# An antibody Fv against a HEAT repeat protein

Our starting design is an antibody Fv that lies across helices and a loop of a HEAT repeat domain-containing protein from Heteroscleromorpha. Every structure and binding effect we discuss is computed, and none is measured.

The target: MCDETISEYIERTYDPSPLRRRRALKELCPCHVRQDIPQIWQRIFQMLGDESGIVRDQALHALGDGSPSHMEAEIVEAAERLYNDPHPDVKKKARRMMNSYRKTGKWNVL

The starting design: VH: EVQLVESGGGLVQPGGSLRLSCAASGFTFGDYWMSWVRQAPGKGLEWVANIGLLSLLTYYLDSLKGRFTISRDNAKNSLYLQMNSLRAEDTAVYYCARADGSGYFGFDPWGQGTLVTVSS VL: DIQMTQSPSSLSASVGDRVTITCRASQGIGSYLAWYQQKPGKAPKLLLYAASSLQSGVPSRFSGSGSGTDFTLTISSLQPEDFATYYCQQSDSSLITFGQGTKVEIK

The predicted pose of the binder on its target:
């Protein structure tokens, strides 16, 4: 099912092209997600600070979709940090996550 | 106009306590992280604490944990710093700052600062 | 804990000079870096955030570059009002650190 090693995935997330970095995030293999691999989630959290808003947007989406429950504090912090992000899609996602979290305690609503 | 005004500084003996306040105006206070930063006389900037939008997340300079408490009251547009067990090395000008993105977007604006002097 | 090291600690320069200040992080911080200017008796003023984004109202002679661990603030042509102390600041986590400062003095 997963043809790509963790190391190969991480390498793609460092591509100098923001479009290719975004594609790496979109193409995260489901088996890597299910295995809860710390290096993958640590890299995705780092990508919330990417210079490109399209990369930050995709990183936040990935966290909203599949992040493990033991990372709740980090995810809430990320949404609070991005609350006023200048990129409109990032800002919208962060505010949606925070509004849901305030009301229900759930952040996986993207 | 965005403004931050600190108050509550003064002279205190070692082991004493002070509570600093910061009054905010000109922006939606509850939409922003807030910060305290201090500067000892003739020294550089030292971060003290950050607080998230709803007081859910607080972060401190490690050496200050247990002595200092950051808090906010969004209904009053106010940020607070409770300082207990004060020491001579806590002597500094204390600045309130708006810390968008917990500092990712920079600290802007800063208040004028309030001086805390810890001396016998 | 992320340590920020500025270089140099001080420098002397003349009006019109190109001034370069560097800031190095003890670990990768992406682009989570801001630069501040502080004049004696005043609060710091934000110059740049996100390594290279110029704050509104800051003159275009100020620019920033870098990512990861090595960052640079450049003043392309130093003006009399630019004599001040400059600080970098990382925000990779909510545990903020500042560099020790760089004092820019008139030669």
């Amino acid at each position: 099912m997963c043809d790509e090693t963790i190391s190969e995935y991480i390498e793609r997330t460092y591509d100098p092209s923001p479009l290719r970095r975004r594609r790496a995030l979109k193409e995260l293999c489901p088996c890597h997600v299910r295995q809860d691999i710390p290096q993958i989630w640590q890299r995705i959290f780092q990508m919330l600070g990417d210079e490109s808003g399209i990369v930050r947007d995709q990183a936040l989406h990935a966290l909203g979709d599949g992040s493990p429950s033991h990372m709740e504090a980090e995810i809430v912090e990320a949404a609070e940090r991005l609350y006023n992000d200048p990129h409109p899609d990032v800002k919208k996602k962060a505010r949606r996550m925070m509004n849901s979290y305030r009301k229900t305690g759930k952040w996986n609503v993207l | 106009e965005v403004q931050l005004v600190e108050s509550g500084g003064g002279l205190v003996q070692p082991g004493g306590s002070l509570r600093l306040s910061c009054a905010a105006s000109g922006f939606t206070f509850g939409d922003y992280w807030m910060s305290w930063v201090r500067q000892a006389p003739g020294k550089g900037l030292e971060w003290v604490a950050n607080i998230g939008l709803l007081s859910l997340l607080t972060y401190y300079l490690d050496s200050l944990k247990g002595r200092f408490t950051i808090s906010r009251d969004n209904a009053k547009n106010s940020l607070y710093l409770q300082m207990n067990s004060l020491r001579a090395e806590d002597t500094a000008v204390y600045y309130c700052a708006r810390a968008d993105g917990s500092g990712y977007f920079g600290f802007d604006p800063w208040g004028q600062g309030t001086l805390v002097t810890v001396s016998s | 804990d992320i340590q920020m090291t500025q270089s140099p600690s001080s420098l002397s320069a003349s009006v019109g000079d190109r001034v370069t200040i560097t800031c190095r992080a003890s670990q990768g911080i992406g682009s989570y870096l801001a630069w501040y200017q502080q004049k004696p008796g005043k609060a710091p003023k934000l110059l740049l955030y996100a390594a290279s984004s110029l704050q509104s109202g800051v003159p275009s002679r100020f620019s920033g570059s870098g990512s990861g661990t090595d960052f640079t603030l450049t003043i392309s042509s130093l003006q009399p009002e630019d004599f001040a102390t400059y600080y970098c600041q990382q925000s990779d986590s909510s545990l903020i650190t500042f560099g020790q400062g760089t004092k820019v003095e008139i030669k």

H: and L: mark the binder's heavy and light chains, and residues without a prefix belong to the target. Numbering runs sequentially along each chain.

At the outset, H:Trp33 rests against the helix bearing Glu77, Glu80 and Arg81, with CDR-H2 alongside. CDR-H3 reaches from Arg81 to the loop of Asn84, Asp85 and Pro86. The light chain hydrogen-bonds to Glu77 and Arg81 through CDR-L3 and meets Gly49 through L:Tyr32.

## Around the Arg81 helix

We begin with H:p.Leu53Gly in CDR-H2 and H:p.Ser102Gly in CDR-H3. On this prediction, the pair makes binding stronger. H:Leu53 lies against Glu80 and Tyr83; glycine gives up that packing but keeps the backbone hydrogen bond to Glu80. H:Gly102 loses most of the serine's contact with Arg81. Meanwhile, the H:Leu54 backbone bonds to Glu80, H:Tyr59 packs against Glu77, and H:Asp31 forms a salt bridge with Arg95. Smaller residues may let the loops settle better, though we cannot credit either alone. Both enter the current lead.

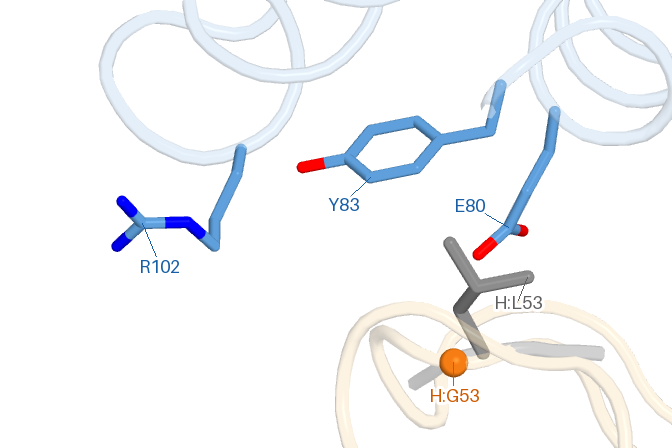
H:p.Leu53Gly near Glu80, Tyr83 and Arg102, with the old side chain gray, the new one orange and target residues blue. In every panel, a dashed line is a polar contact in that particular model; only those that persist from model to model count as bonds in the text.

The next step is L:p.Asp92Phe in CDR-L3, and the variant is predicted to bind more strongly than the current lead. The aspartate only grazes Arg81, whereas phenylalanine packs against Phe45 and Gln46. H:Tyr104 gains packing and a hydrogen bond at Gly49, and L:Tyr32 bonds to the Phe45 backbone, although the Arg95 salt bridge goes. Covering a partly nonpolar helix face with an aromatic ring plausibly explains the gain. We keep it.

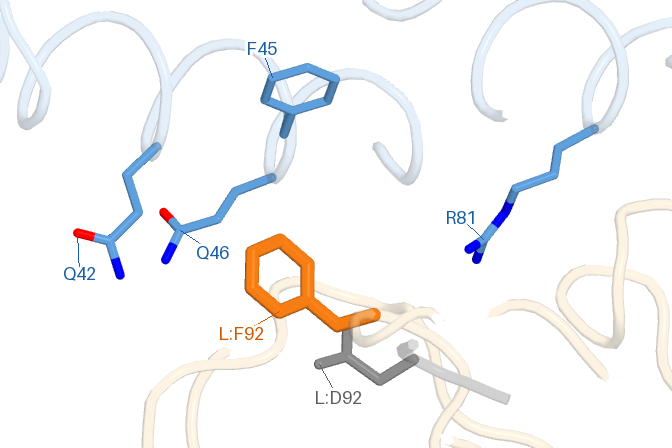
L:p.Asp92Phe with Gln42, Phe45, Gln46 and Arg81.

Against the current lead, H:p.Tyr59Asn is predicted to leave binding about unchanged. At this CDR-H2 position, tyrosine both packs against Glu77 and hydrogen-bonds to it, while asparagine keeps only the bond. L:Tyr32 also loses its packing with Gln46 and Leu48. A smaller hydrogen-bond donor seems sufficient here, but with no clear gain, tyrosine stays.

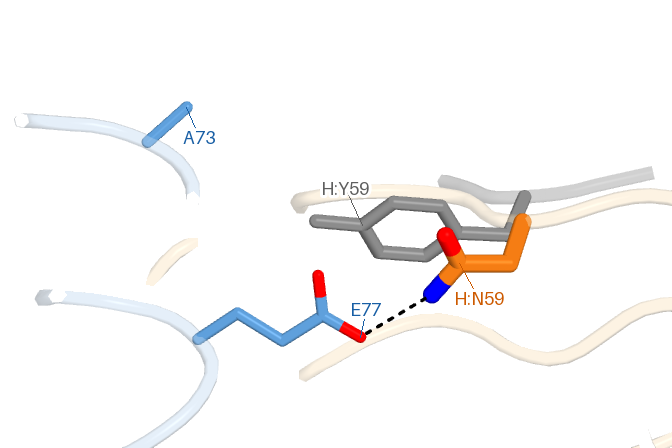
H:p.Tyr59Asn beside Ala73 and Glu77.

With H:p.Leu57Met in CDR-H2 and H:p.Gly101Tyr in CDR-H3, computed affinity falls sharply. Methionine keeps the leucine's contact with Val76 but trades Glu77 for Ala73. Tyrosine replaces the glycine's backbone bond to Arg81 with one to the Asn84 backbone, and spreads across Arg81, Leu82, Asn84, Asp85 and Pro86. However, H:Asp100 loses its bond to Asn84 and H:Phe105 leaves Asp85. The ring may displace its neighbours, though the methionine could share the blame. Neither is kept.

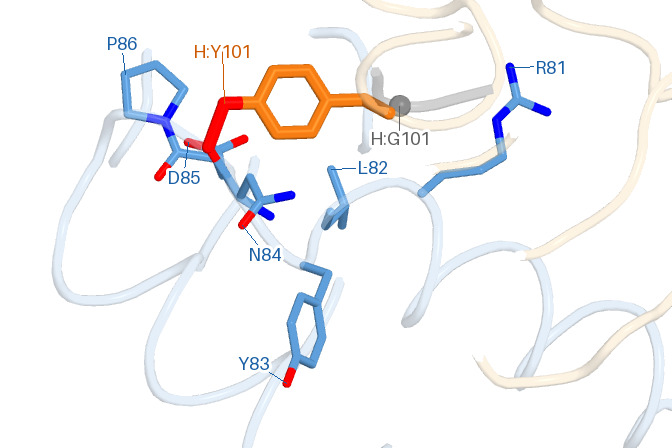
H:p.Gly101Tyr with the stretch from Arg81 to Pro86.

Where H:p.Tyr59Pro and L:p.Ser31Gly are made, modelled affinity drops. Proline cannot donate the tyrosine's hydrogen bond to Glu77 and finds no lasting contact, and H:Ser55 loses its bonds to Glu80. In CDR-L1, serine and glycine alike merely brush Gly49. Since asparagine is tolerated at H:59, the missing bond or proline's backbone constraint is a reasonable suspect, though the substitutions are not separated. The current lead stands.

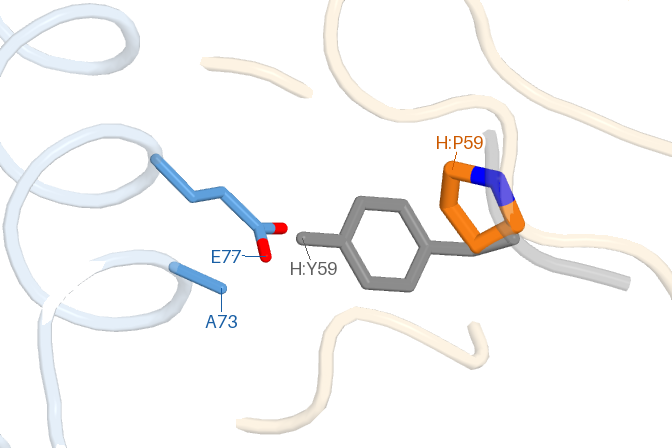
H:p.Tyr59Pro beside Ala73 and Glu77.

## CDR-H3 and the light-chain edge

If H:p.Asp100Glu goes ahead, the current lead is expected to remain the better binder. Aspartate hydrogen-bonds to Asn84 in the target's loop, while glutamate hardly reaches it, and L:Tyr32 loses contact with Leu48. The charge is the same, so the extra methylene probably misplaces the carboxylate. Aspartate stays.

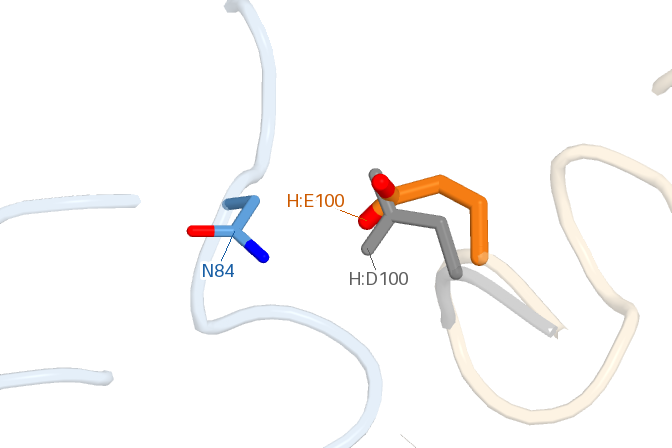
H:p.Asp100Glu next to Asn84.

Now take H:p.Gly101Leu with L:p.Tyr32Ile. On this prediction, binding becomes stronger. Leucine gives up the glycine's backbone bond to Arg81 and packs against Arg56 and Asp85. In CDR-L1, isoleucine retains packing with Gln46 and Gly49, but loses Leu48 and the tyrosine's bonds to the Phe45 and Gly49 backbones.

The whole pose shifts: H:Asp31 moves its packing from Tyr83 to Asn84, H:Leu54 meets Glu80, H:Leu56 meets Arg102, and H:Trp33 leaves Glu77. A better overall fit may outweigh the lost hydrogen bonds, but neither substitution is isolated. Both join the current lead.

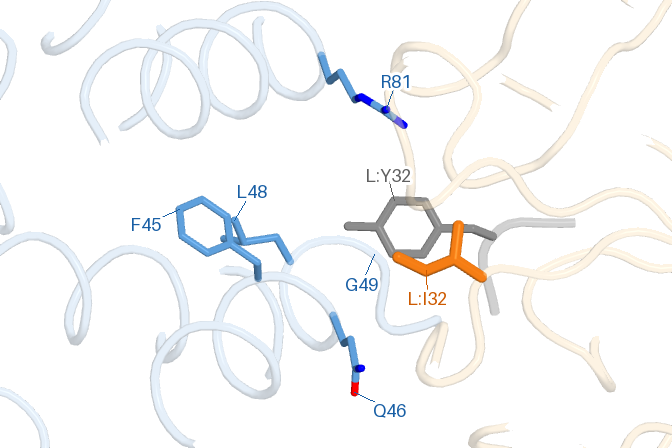
L:p.Tyr32Ile with Phe45, Gln46, Leu48, Gly49 and Arg81.

For H:p.Gly103His with L:p.Ile29Leu, the variant is predicted to bind less strongly than the current lead. The glycine in CDR-H3 scarcely meets Arg81, whereas histidine packs against it and hydrogen-bonds to it. L:Ser94 also gains a bond to Glu77, and either residue at L:29 only skims Gln46. These contacts do not explain the loss, and both substitutions are dropped.

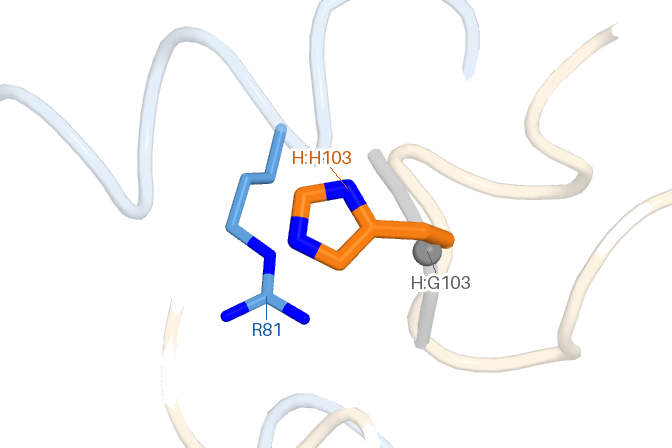
H:p.Gly103His next to Arg81.

Against the current lead, H:p.Gly52Ser with L:p.Ser94Asn is predicted to give a far poorer binder. Beforehand, H:Gly52 in CDR-H2 lightly touches Glu80, and L:Ser94 in CDR-L3 lightly touches Glu77 and Arg81. Afterwards, there is no reliable pose from which to read contacts. Either position may lack room for a larger residue. We keep neither substitution.

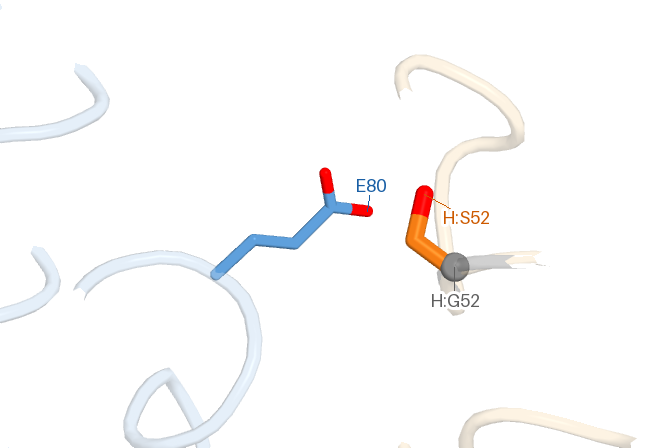
H:p.Gly52Ser near Glu80, with the variant laid onto the earlier design's pose.

With L:p.Gly30Gln, computed affinity falls steeply. This CDR-L1 glycine sits at the fringe of Arg43 and Gln46, and the glutamine variant cannot be placed with confidence. The loop may need glycine's small size or its unusual backbone freedom, so a residue with little contact can still matter. Glycine stays.

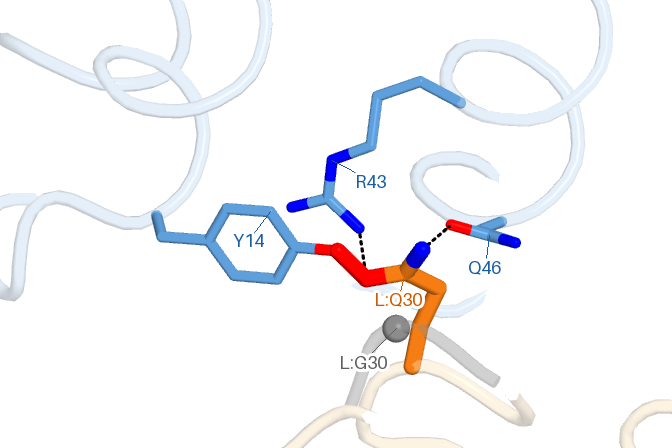
L:p.Gly30Gln with Tyr14, Arg43 and Gln46.

Where H:p.Gly103Arg is made, modelled affinity drops a long way. Instead of the glycine's faint contact with Arg81, arginine lies against Asp85 and Pro86. H:Ser55 gains bonds to Glu80, but H:Trp33 loses its bond to the Glu80 backbone, H:Leu54 stops packing there, and H:Asp31 leaves Asn84. Taken with the histidine result, this suggests that bulk here disturbs the fit even when it adds contacts. The current lead stands.

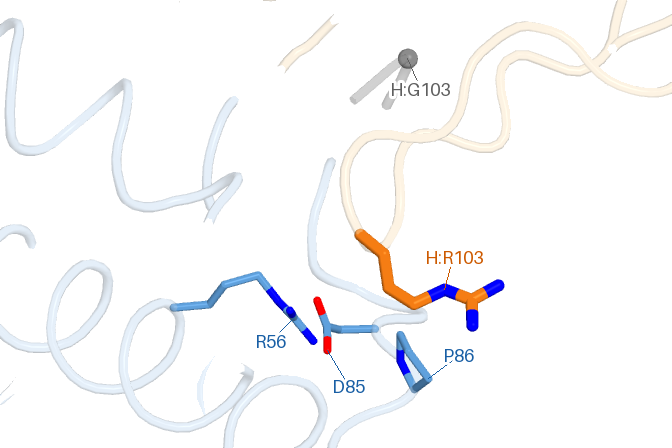
H:p.Gly103Arg with Arg56, Asp85 and Pro86, the old binder laid onto the new pose.

If H:p.Gly102Lys goes ahead, the current lead is expected to be much the better binder. In the present pose, this glycine hydrogen-bonds to Arg81 through its backbone; with lysine, no dependable pose emerges. The starting design accommodates serine here, so the trouble may be a long, positive side chain crowded beside the target's arginine. We retain glycine.

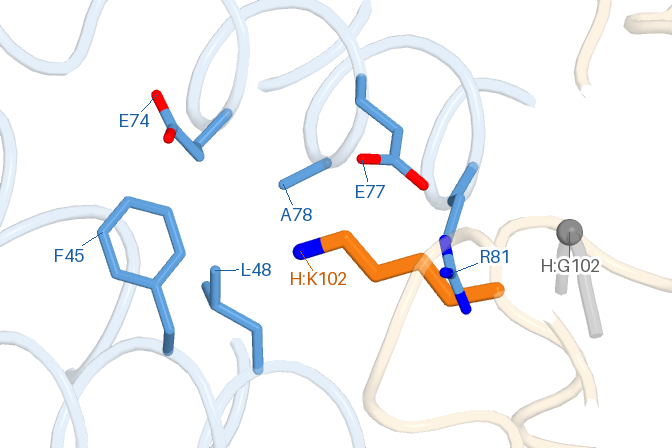
H:p.Gly102Lys, laid onto the earlier design's pose, with Phe45, Leu48, Glu74, Glu77, Ala78 and Arg81.

## The heavy-chain face

The next step pairs H:p.Trp33Tyr in CDR-H1 with H:p.Tyr104Arg in CDR-H3. On this prediction, binding becomes much weaker. The tryptophan packs against Glu80 and Arg81 and bonds to the Glu80 backbone, while H:Tyr104 covers Leu48, Gly49, Arg81 and Leu82. The variant's placement is uncertain. Shrinking one ring could spoil its fit, and replacing the other brings positive charge to a largely nonpolar patch beside Arg81. Either might be responsible, and both original residues stay.

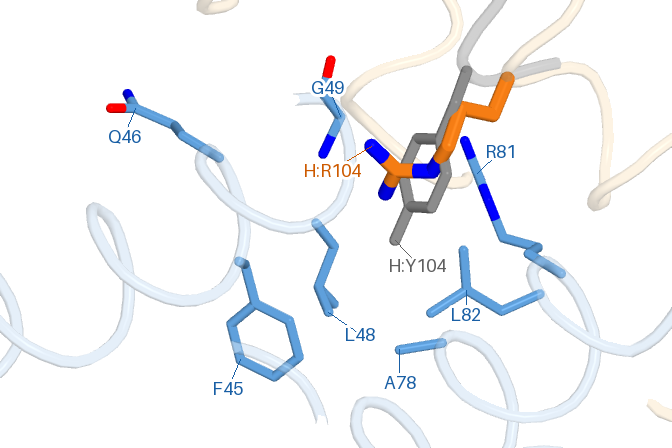
H:p.Tyr104Arg with Phe45, Gln46, Leu48, Gly49, Ala78, Arg81 and Leu82.

The variant carrying H:p.Leu54Gly and H:p.Leu101Pro is predicted to bind far less strongly than the current lead. H:Leu54 packs against Glu80, Tyr83 and Met98, and H:Leu101 against Arg56 and Asp85. No trustworthy pose remains once they are replaced. Glycine removes a hydrophobic side chain and proline restricts the CDR-H3 backbone, but we cannot say which matters more. Both leucines stay.

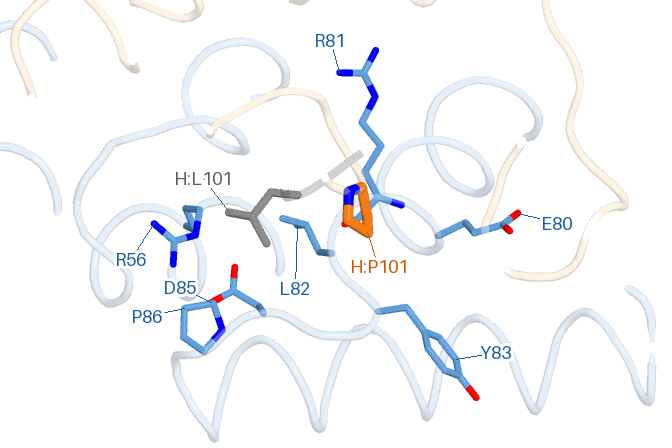
H:p.Leu101Pro, laid onto the earlier design's pose, with Arg56, Glu80 through Tyr83, Asp85 and Pro86.

Against the current lead, H:p.Leu56Tyr is predicted to leave a much poorer binder. This CDR-H2 leucine rests on Arg102. With tyrosine the pose shifts, the ring just grazes Arg20, and both H:Leu54 and H:Leu57 lose their packing with Glu80. The larger ring may not fit where leucine does, unseating the loop. Leucine is retained.

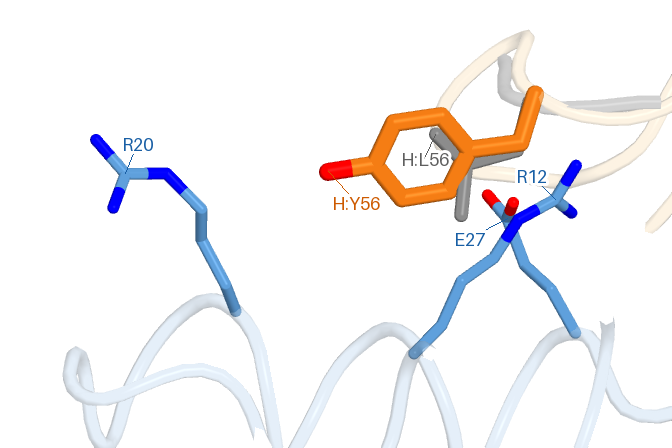
H:p.Leu56Tyr with Arg12, Arg20 and Glu27, the old binder laid onto the new pose.

With H:p.Gly52Arg and L:p.Ser93Gln, computed affinity falls heavily. H:Gly52 only brushes Glu80, while L:Ser93 in CDR-L3 bonds to Arg81 through its backbone. The variant has no convincing pose, although arginine might seem a natural partner for glutamate. Both replacements of H:Gly52 fare badly, which suggests a lack of space, but each comes with a light-chain substitution. Neither substitution is kept.

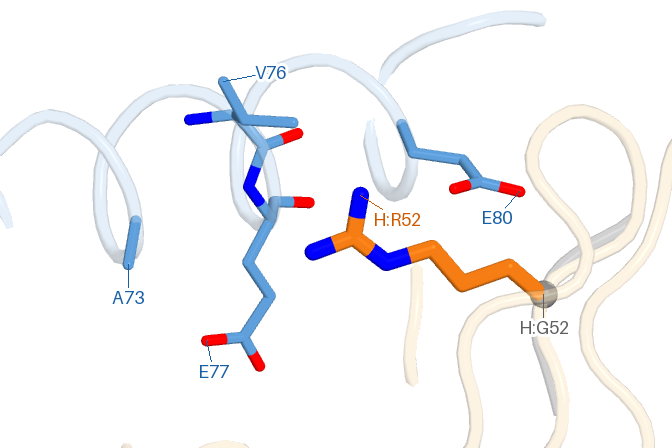
H:p.Gly52Arg, laid onto the earlier design's pose, with Ala73, Val76, Glu77 and Glu80.

## The interface as a whole

The best design overall carries H:p.Leu53Gly, H:p.Gly101Leu, H:p.Ser102Gly, L:p.Tyr32Ile and L:p.Asp92Phe. It is predicted to bind far better than the start, and its interface is modelled with confidence.

Its sequence: VH: EVQLVESGGGLVQPGGSLRLSCAASGFTFGDYWMSWVRQAPGKGLEWVANIGGLSLLTYYLDSLKGRFTISRDNAKNSLYLQMNSLRAEDTAVYYCARADLGGYFGFDPWGQGTLVTVSS VL: DIQMTQSPSSLSASVGDRVTITCRASQGIGSILAWYQQKPGKAPKLLLYAASSLQSGVPSRFSGSGSGTDFTLTISSLQPEDFATYYCQQSFSSLITFGQGTKVEIK

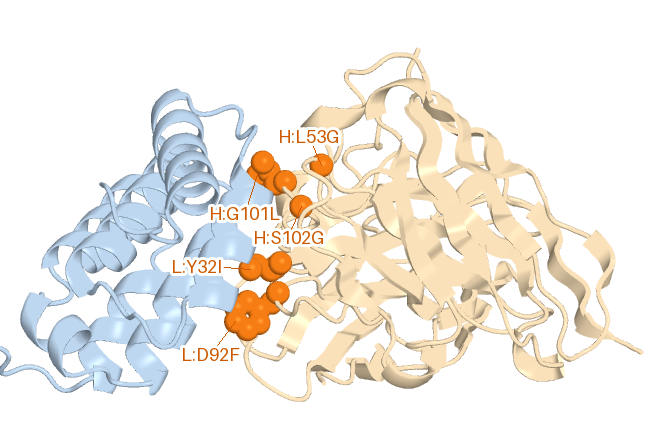
The final complex, with the target pale blue, the binder pale orange and side chains that differ from the start shown as orange spheres.

So what does this target want? The predictions favor a binder that holds Glu80 and Arg81 largely through its backbone: H:Gly53 and H:Leu54 bond to Glu80, while H:Gly102, L:Ser91, L:Phe92 and L:Ser93 bond to Arg81.

Around that centre, they favor aromatic rings, with H:Trp33 over Glu80 and Arg81, H:Tyr104 over Leu48 and Leu82, and L:Phe92 against Phe45 and Gln46. Aliphatic side chains suit the flanks: H:Leu54 at Tyr83 and Met98, H:Leu56 at Arg102, H:Leu57 at Glu77 and Glu80, H:Leu101 at Arg56 and Asp85, and L:Ile32 at Gln46 and Gly49. In the earlier pose, aspartate does better than glutamate at H:100, and either tyrosine or asparagine serves at H:59.

The predictions also favor keeping glycine at H:102, H:103 and L:30, and more tentatively at H:52 and H:53. They argue against long positive side chains in CDR-H3 near Arg81, a tyrosine at H:56 and, on paired evidence only, prolines at H:59 and H:101. Above all, they favor side chains that add contact without unseating the loops around Glu80 and Arg81.